Designing a Minibinder for a Pedobacter DinB Family Protein

A surface that mixes oily side chains with positive charges poses a double problem: a binder must cover the nonpolar groups without stranding the charged ones away from water. The site considered here, on a DinB family protein from Pedobacter, is such a surface, with a phenylalanine-rich helix beside loops bearing proline, lysine and arginine. Every structure and every effect on binding described here was computed, not measured.

Target sequence: MSDNESGKELLMHLGYYQDLLKGLSEDEFVWSPEDGSWSLSEVYCHIIQVNTRSLLAIEKCMHGKETSTLTSPSFVTRLILFFGKLPPGRHKSPANIGSIVKKMSREEARNDLIKFIQRLTEALPKIAKSTSRSQVKHPRLGMLNRSEWLRFMIIHTKHHIKQLNRIRSARKVEPSARVR

Starting binder, 65 residues: DEDEWENNGEEPTDEDLARLARMLARSIRRRIRDGDDDYEYLRGQQRMLRAVLREMERRARERAQ

This is the structural model for those sequences.
């Protein structure tokens, strides 16, 4: 998949997040499942943070010094990137992603998502034109170049759409939080 | 000894590949038994398992000297 096709796919998934947000009330957005799972708000915070860091990594790839020592992705990383899926089973991630998320208001999430999409849209033509093979370390996938980082963003953003659907379903079957 | 998979970006050992293959096979068998209708996911797992088994075979050939 070319960088142009990848950029279009990522923008499509982010558009889904924007459209979903338009249909949510603040109460739905910030509601937390009783089992301690993230709210929709926390998922939005997470995907915005991860995508922002990933775009910064892509920028570093494009402006970094190429070295004579380029690292091929591990076999498992190549499987993930090629098939666009994580392997089955429960995963332990070394990244400290869950501990940094916070609830956002609906308005904050809307504005931050708009800002990120603007940055991404401006960056995509530069990404497609770049010939740099420089790599930046991903905590779970190892050394990735710009195209592989963009592929990760798609995989990760798409993956969390499933989580949004699970949270929405959980709210329908749980008694509403007793908010006064 | 765990059923969980960890990926830190390092090249997997032969034992890591064997563990991944077992996890994939177990997951595929469970989905078929339970009548899971997400056929694209199941097909993806099958292709992933074949890729893992092929890599294990490739490594075994390299050691056969």
């Amino acid at each position: 998949m070319s960088d142009n096709e990848s950029g279009k796919e990522l923008l499509m998934h982010l558009g889904y997040y924007q459209d979903l947000l338009k249909g949510l009330s603040e109460d739905e957005f910030v509601w937390s499942p009783e089992d301690g799972s993230w709210s929709l708000s926390e998922v939005y915070c997470h995907i915005i943070q991860v995508n922002t860091r990933s775009l910064l990594a892509i920028e570093k790839c494009m402006h970094g010094k190429e070295t004579s020592t380029l690292t091929s992705p591990s076999f498992v990383t190549r499987l993930i990137l090629f098939f666009g899926k994580l392997p089955p089973g429960r995963h332990k991630s070394p990244a400290n992603i869950g501990s940094i998320v916070k609830k956002m208001s609906r308005e904050e999430a809307r504005n931050d998502l708009i800002k990120f999409i603007q940055r991404l849209t401006e960056a995509l033509p530069k990404i497609a034109k770049s010939t740099s093979r420089s790599q930046v370390k991903h905590p779970r996938l190892g050394m990735l170049n710009r195209s592989e980082w963009l592929r990760f963003m798609i995989i990760h953003t798409k993956h969390h759409i499933k989580q949004l659907n699970r949270i929405r379903s959980a709210r329908k079957v749980e008694p509403s939080a007793r908010v006064r | 000894d765990e059923d969980e998979w960890e990926n830190n970006g390092e090249e997997p050992t032969d034992e890591d590949l064997a563990r991944l293959a077992r996890m994939l096979a177990r997951s595929i068998r469970r989905r078929i038994r339970d009548g899971d209708d997400d056929y694209e996911y199941l097909r993806g797992q099958q292709r992933m398992l074949r890729a893992v088994l092929r890599e294990m075979e490739r490594r075994a050939r390299e050691r056969a000297q």

In the starting model, the binder's acidic N-terminal loop ran past the target's Arg90 and Arg140, while its two helices lay against the stretch from Phe75 to Pro88. Each mutant was made from the best design so far and compared with it.

Mutant 1. The first mutant combined E4Q and M48F. The binder's loop residue Glu4 had formed salt bridges with the target's Arg90 and Lys92, and Met48, in the second helix, had rested on the target's Phe83. Predicted affinity decreased, and the pair was discarded. No reliable binding pose emerged. Either the lost charge or the rigid ring replacing a flexible chain could have been responsible.

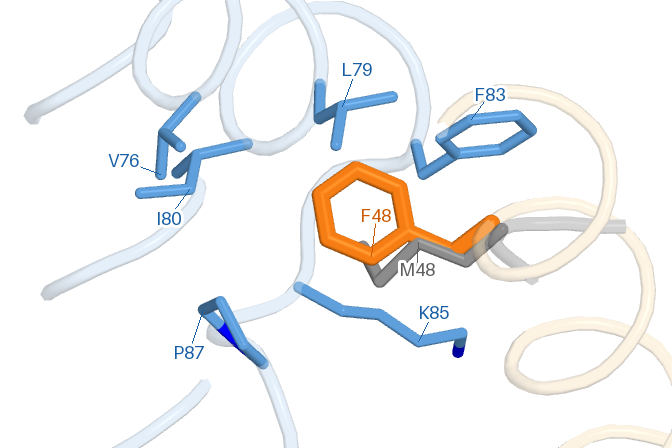
M48F overlaid on the earlier pose near the target's Leu79, Phe83 and Pro87, with the old side chain gray, the new one orange and target residues blue. Throughout, dashed lines are the polar contacts of just the one model drawn; the text counts only contacts that most of the models share.

Mutant 2. N7E and E55Y were introduced together. In the binder's loop, Asn7 had touched the target's Val76 and hydrogen-bonded to the backbone of Arg140; in the second helix, Glu55 had lain against the target's Phe75. The modelled interface deteriorated, and neither mutation was kept. The binder could not be placed with confidence, leaving the cause uncertain, although glutamate lacks the amide hydrogen-bond donor of asparagine.

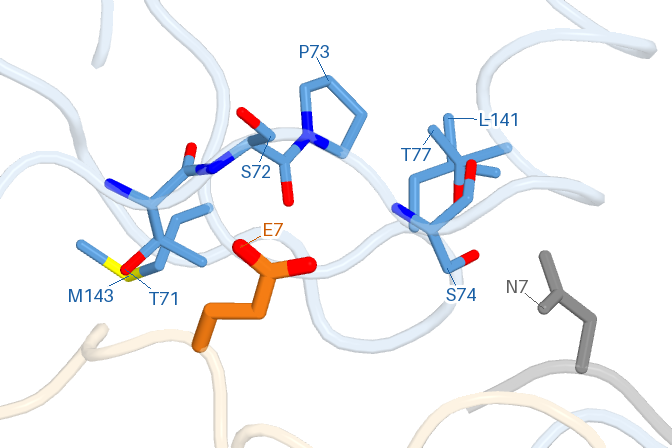
N7E overlaid on the earlier pose near the target's Ser74, Thr77 and Leu141.

Mutant 3. E4A and M48I altered the binder's salt-bridging glutamate and the methionine against the target's Phe83. A large decrease in predicted affinity ruled this mutant out. Its pose was again uncertain. Beta-branched isoleucine may fit this helical position poorly, but its effect could not be separated from that of the alanine.

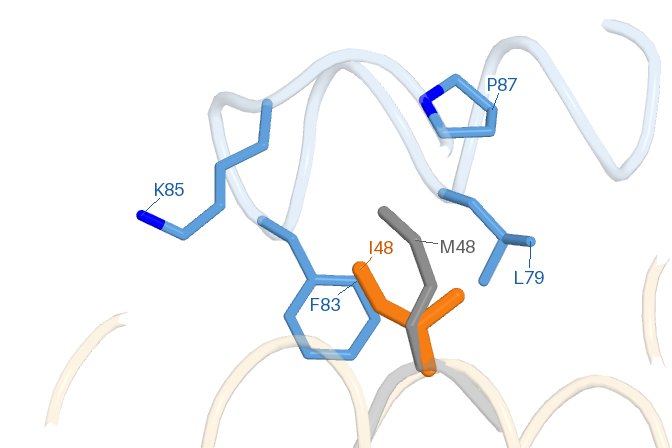
M48I overlaid on the earlier pose near the target's Leu79, Phe83 and Pro87.

Mutant 4. Q45L replaced a glutamine in the binder's second helix that only grazed the target's Pro88. Predicted affinity increased sharply, making this the best design so far. Leu45 itself still had little contact with Pro88, but its neighbors gained: Glu40 formed a salt bridge with the target's Lys85, Tyr41 hydrogen-bonded to the backbone of Leu86, and Met48 reached Pro87. Leucine, nonpolar and well suited to helices, probably helped seat the whole helix against the target loop.

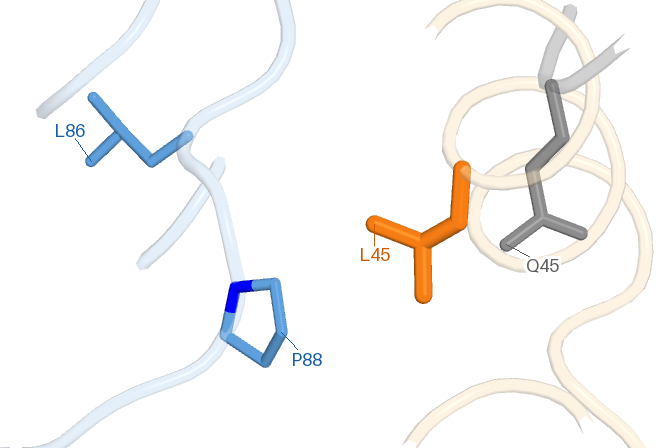
Q45L beside the target's Leu86 and Pro88.

Mutant 5. E2D shortened a side chain near the binder's N-terminus that had just brushed the target's Arg90. The modelled interface deteriorated markedly, so Glu2 stayed. Asp2 made no stable contact. The binder's Trp5 picked up the target's His91, but Leu20 left Val76, and both the Glu40 salt bridge and the Tyr41 hydrogen bond disappeared. The local contacts do not explain such distant losses.

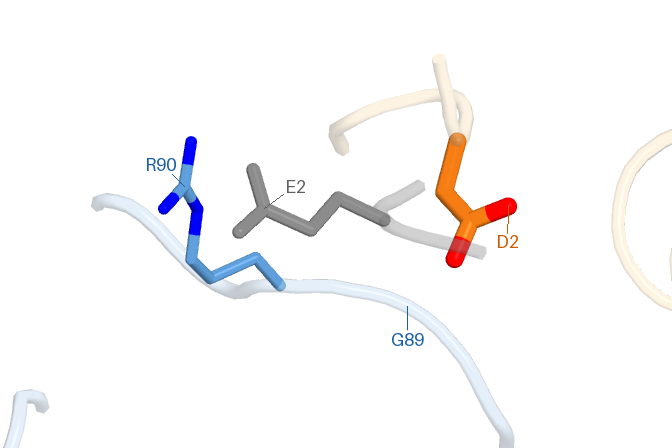
E2D beside the target's Gly89 and Arg90.

Mutant 6. R47K exchanged one positive side chain for another in the binder's second helix, where arginine had lain on the target's Phe83. Predicted affinity fell, and arginine was retained. Lys47 still touched Phe83. The binder's Asp3 and Trp5 gained backbone hydrogen bonds to the target's Arg90, while Leu20 lost Val76. Lysine's lack of a flat end group to lay against the ring may have mattered, though the contacts give no clear answer.

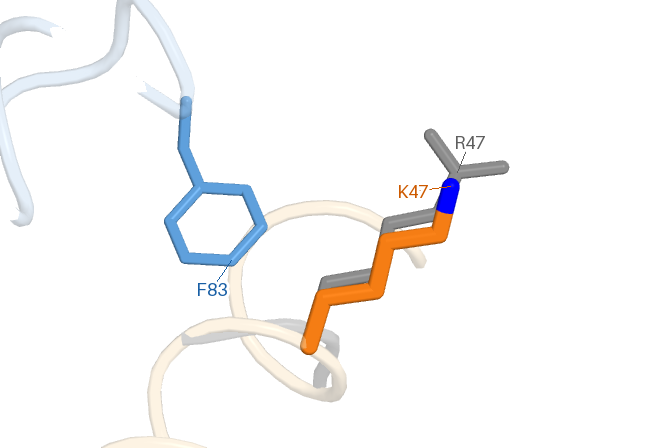
R47K beside the target's Phe83.

Mutant 7. N7P and N8T changed adjacent residues in the binder's loop. Asn7 had touched the target's Val76 and hydrogen-bonded to Thr77 and the Arg140 backbone; Asn8 had made a backbone-to-backbone hydrogen bond with Arg140. The modelled interface improved, and both mutations were carried forward. Pro7 now pressed against Arg140, Thr8 preserved the backbone bond, and the binder's Glu6 gained a salt bridge to the same arginine, although the Leu20 contact with Val76 and the Tyr41 hydrogen bond were lost. A stiffer loop may have presented Glu6 more favorably, but neither mutation was tested alone.

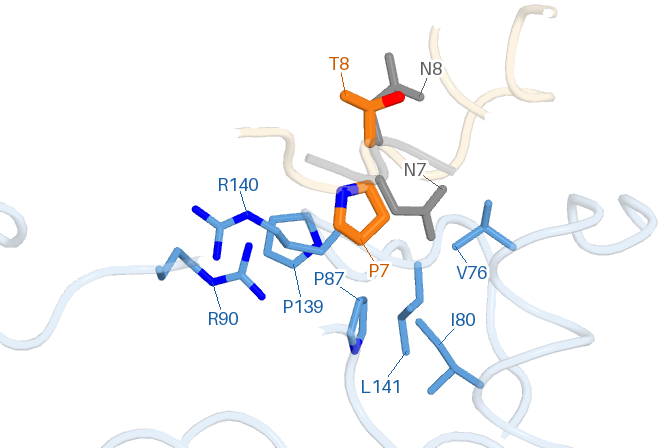
N7P and N8T near the target's Val76, Pro139 and Arg140.

Mutant 8. D38S removed a charge from the loop preceding the binder's second helix, where Asp38 had formed a salt bridge with the target's Lys162. The result was a decrease in predicted affinity, and the mutation was dropped. Ser38 had no lasting target contact, presumably because a short, neutral hydroxyl could not replace the ion pair.

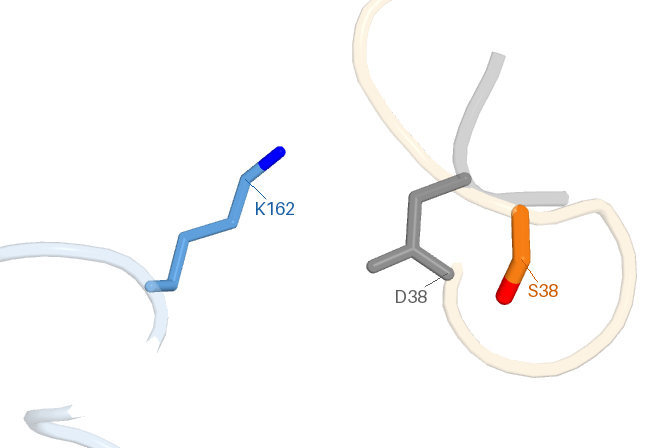
D38S beside the target's Lys162.

Mutant 9. E6K reversed the charge of a binder loop residue that had paired with both Arg90 and Arg140 of the target. Predicted affinity dropped steeply, so Glu6 remained. No dependable pose was found. A lysine between two arginines would be expected to turn attraction into repulsion.

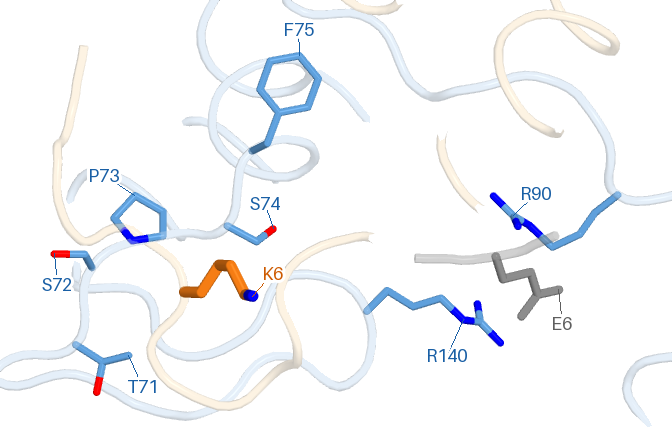
E6K overlaid on the earlier pose near the target's Arg90 and Arg140.

Mutant 10. G44F added a side chain in the binder's second helix, where glycine had scarcely reached the target's Lys85. The modelled interface improved greatly, and this became the best design so far. Phe44 lay against the target's Phe83, Lys85, Leu86 and Pro87. The binder's Tyr41 regained its hydrogen bond but left Lys85, Glu40 and Asp38 settled against their lysine partners, and Leu24 and Ser27 withdrew from Pro88. The ring probably filled a nonpolar space that glycine had left empty, and replacing glycine may also have steadied the helix.

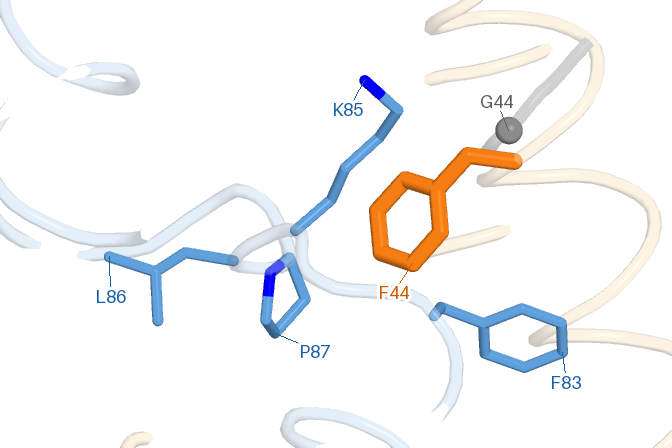
G44F among the target's Phe83, Lys85, Leu86 and Pro87.

Mutant 11. M23N and R47Q placed amides in both binder helices. Met23 had rested on the target's Pro88, and Arg47 on Phe83. Predicted affinity was essentially unchanged, and the pair was not adopted. Asn23 lost contact, and Gln47 stayed on Phe83 while the binder's Met48 slipped off it. Unless the mutations offset each other, neither the methionine nor the charge at position 47 was essential in this design.

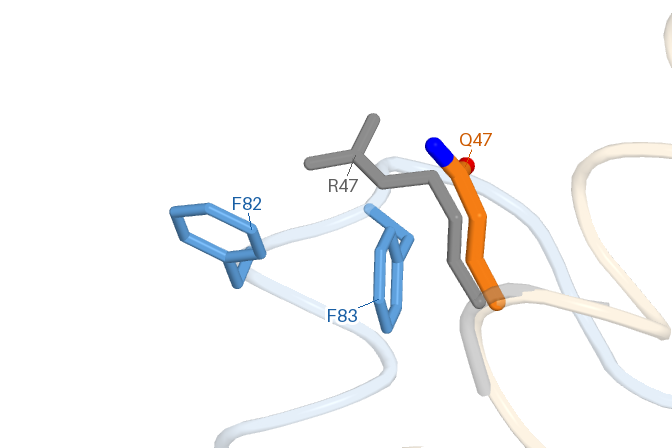
R47Q beside the target's Phe82 and Phe83.

Mutant 12. E4D shortened the binder's Glu4, which by now touched the target's Arg90 without a salt bridge. The modelled interface neither improved nor deteriorated appreciably, and glutamate was kept. Asp4 had no stable partner, and the binder's Asp38 packed less closely against the target's Lys162. Both lost contacts apparently contributed little.

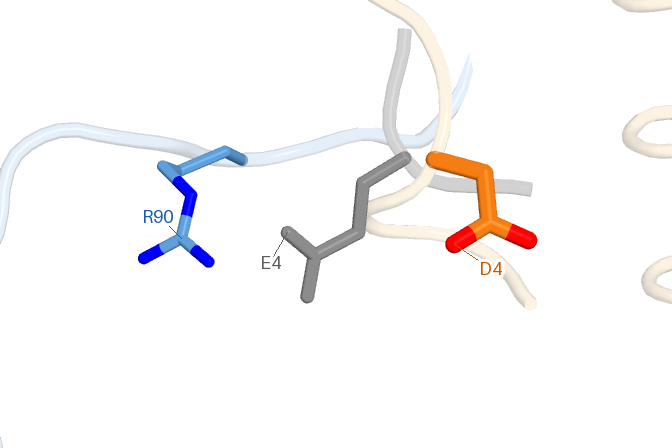
E4D beside the target's Arg90.

Mutant 13. G9T was paired with M23R. The binder's loop residue Gly9 had made a backbone hydrogen bond with the target's Arg140, and Met23 had touched Pro88. With predicted affinity about level, both were set aside. The pose shifted: Thr9 lay against the target's Arg140 and Gly142, Arg23 remained on Pro88, and Trp5 moved from Val76 to Leu86 and Pro87 and hydrogen-bonded with Arg140. Glu4 left Arg90, and Glu6 lost its salt bridge to Arg140. The gains and losses seem to have balanced.

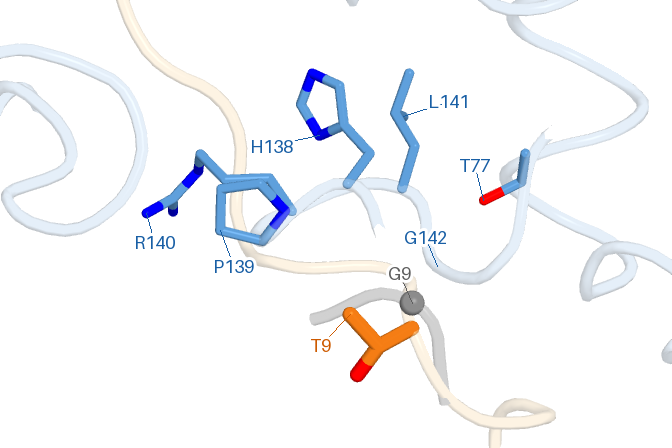
G9T near the target's Pro139, Arg140 and Gly142.

Mutant 14. T8D put a negative charge in the binder's loop, where Thr8 now only skimmed the target's Pro139 and Arg140. Predicted affinity held steady, so Thr8 was left in place. Asp8 remained just as peripheral, and the binder's Asp38 again loosened its packing on Lys162. A nearby arginine evidently offered little benefit when no salt bridge formed.

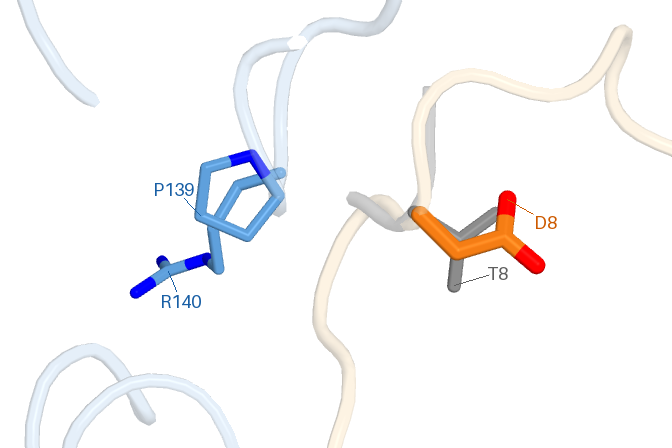
T8D beside the target's Pro139 and Arg140.

Mutant 15. E4W substituted a large aromatic residue for the binder glutamate touching the target's Arg90. The modelled interface was comparable, and the mutation was not retained. Trp4 rested on the target's Gly89 instead. Together with E4D, this suggested a tolerant edge position, at least at this stage of the design.

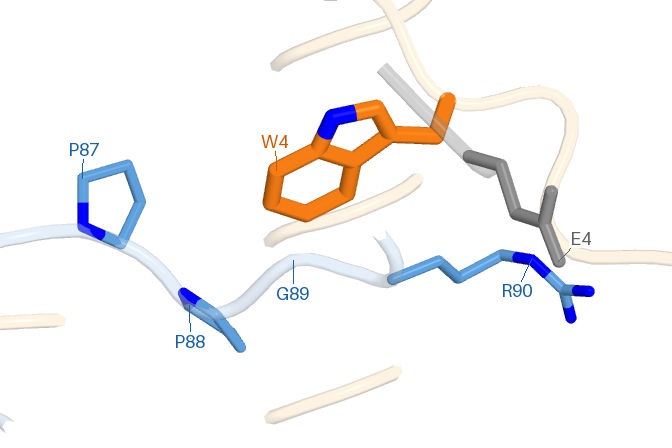
E4W near the target's Pro88, Gly89 and Arg90.

Mutant 16. A60L enlarged a residue late in the binder's second helix that had no consistent target contact. There was no real change in predicted affinity, and alanine stayed. Leu60 was likewise clear of the target, so its extra nonpolar surface presumably had nothing there to bury against.

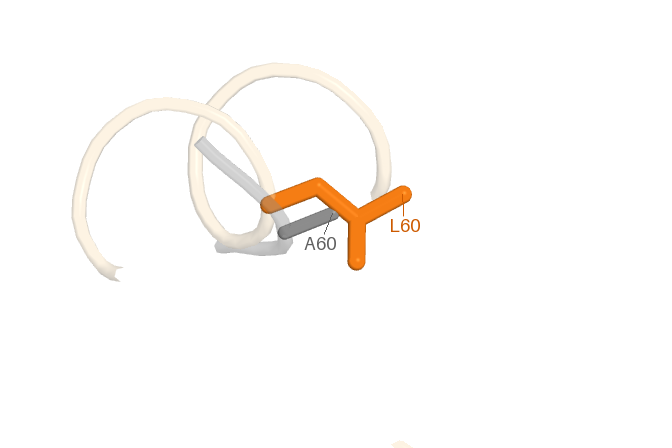
A60L, with no target residue close enough to be drawn.

The best design overall was mutant 10, carrying N7P, N8T, G44F and Q45L. Its interface was modelled with confidence, and its predicted affinity was far higher than that of the starting binder.

Final sequence: DEDEWEPTGEEPTDEDLARLARMLARSIRRRIRDGDDDYEYLRFLQRMLRAVLREMERRARERAQ

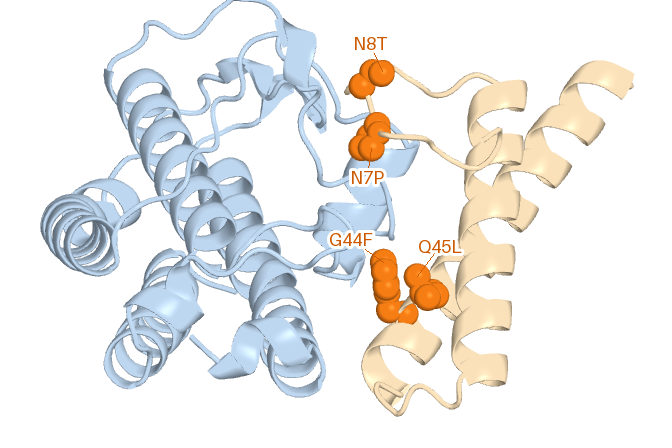
The final complex, with the target pale blue, the binder pale orange and the side chains that differ from the start shown as orange spheres.

For this target, the predictions favor a nonpolar center with acidic partners at its rim. The binder's second helix carries the center: an aromatic ring at 44 covers the target's Phe83 to Pro87, leucine at 45 sits by Pro88, and Met48 spans Leu79, Phe83 and Pro87. The binder's Pro12 and Leu17 cover the target's Phe75. At the rim, the models favor carboxylates at binder positions 6, 38 and 40, paired with the target's Arg140, Lys162 and Lys85, respectively, along with the Pro7–Thr8 loop beside Arg140 and Tyr41 bonded to the Leu86 backbone.

The predictions argue against a positive charge at binder position 6, serine at 38, aspartate at 2 and lysine at 47. Phenylalanine or isoleucine at 48 and the N7E–E55Y pair also warrant caution, although those mutations were tested only in combination. Extra charge or bulk at peripheral positions, such as 4, 8 and 60, brought no predicted gain.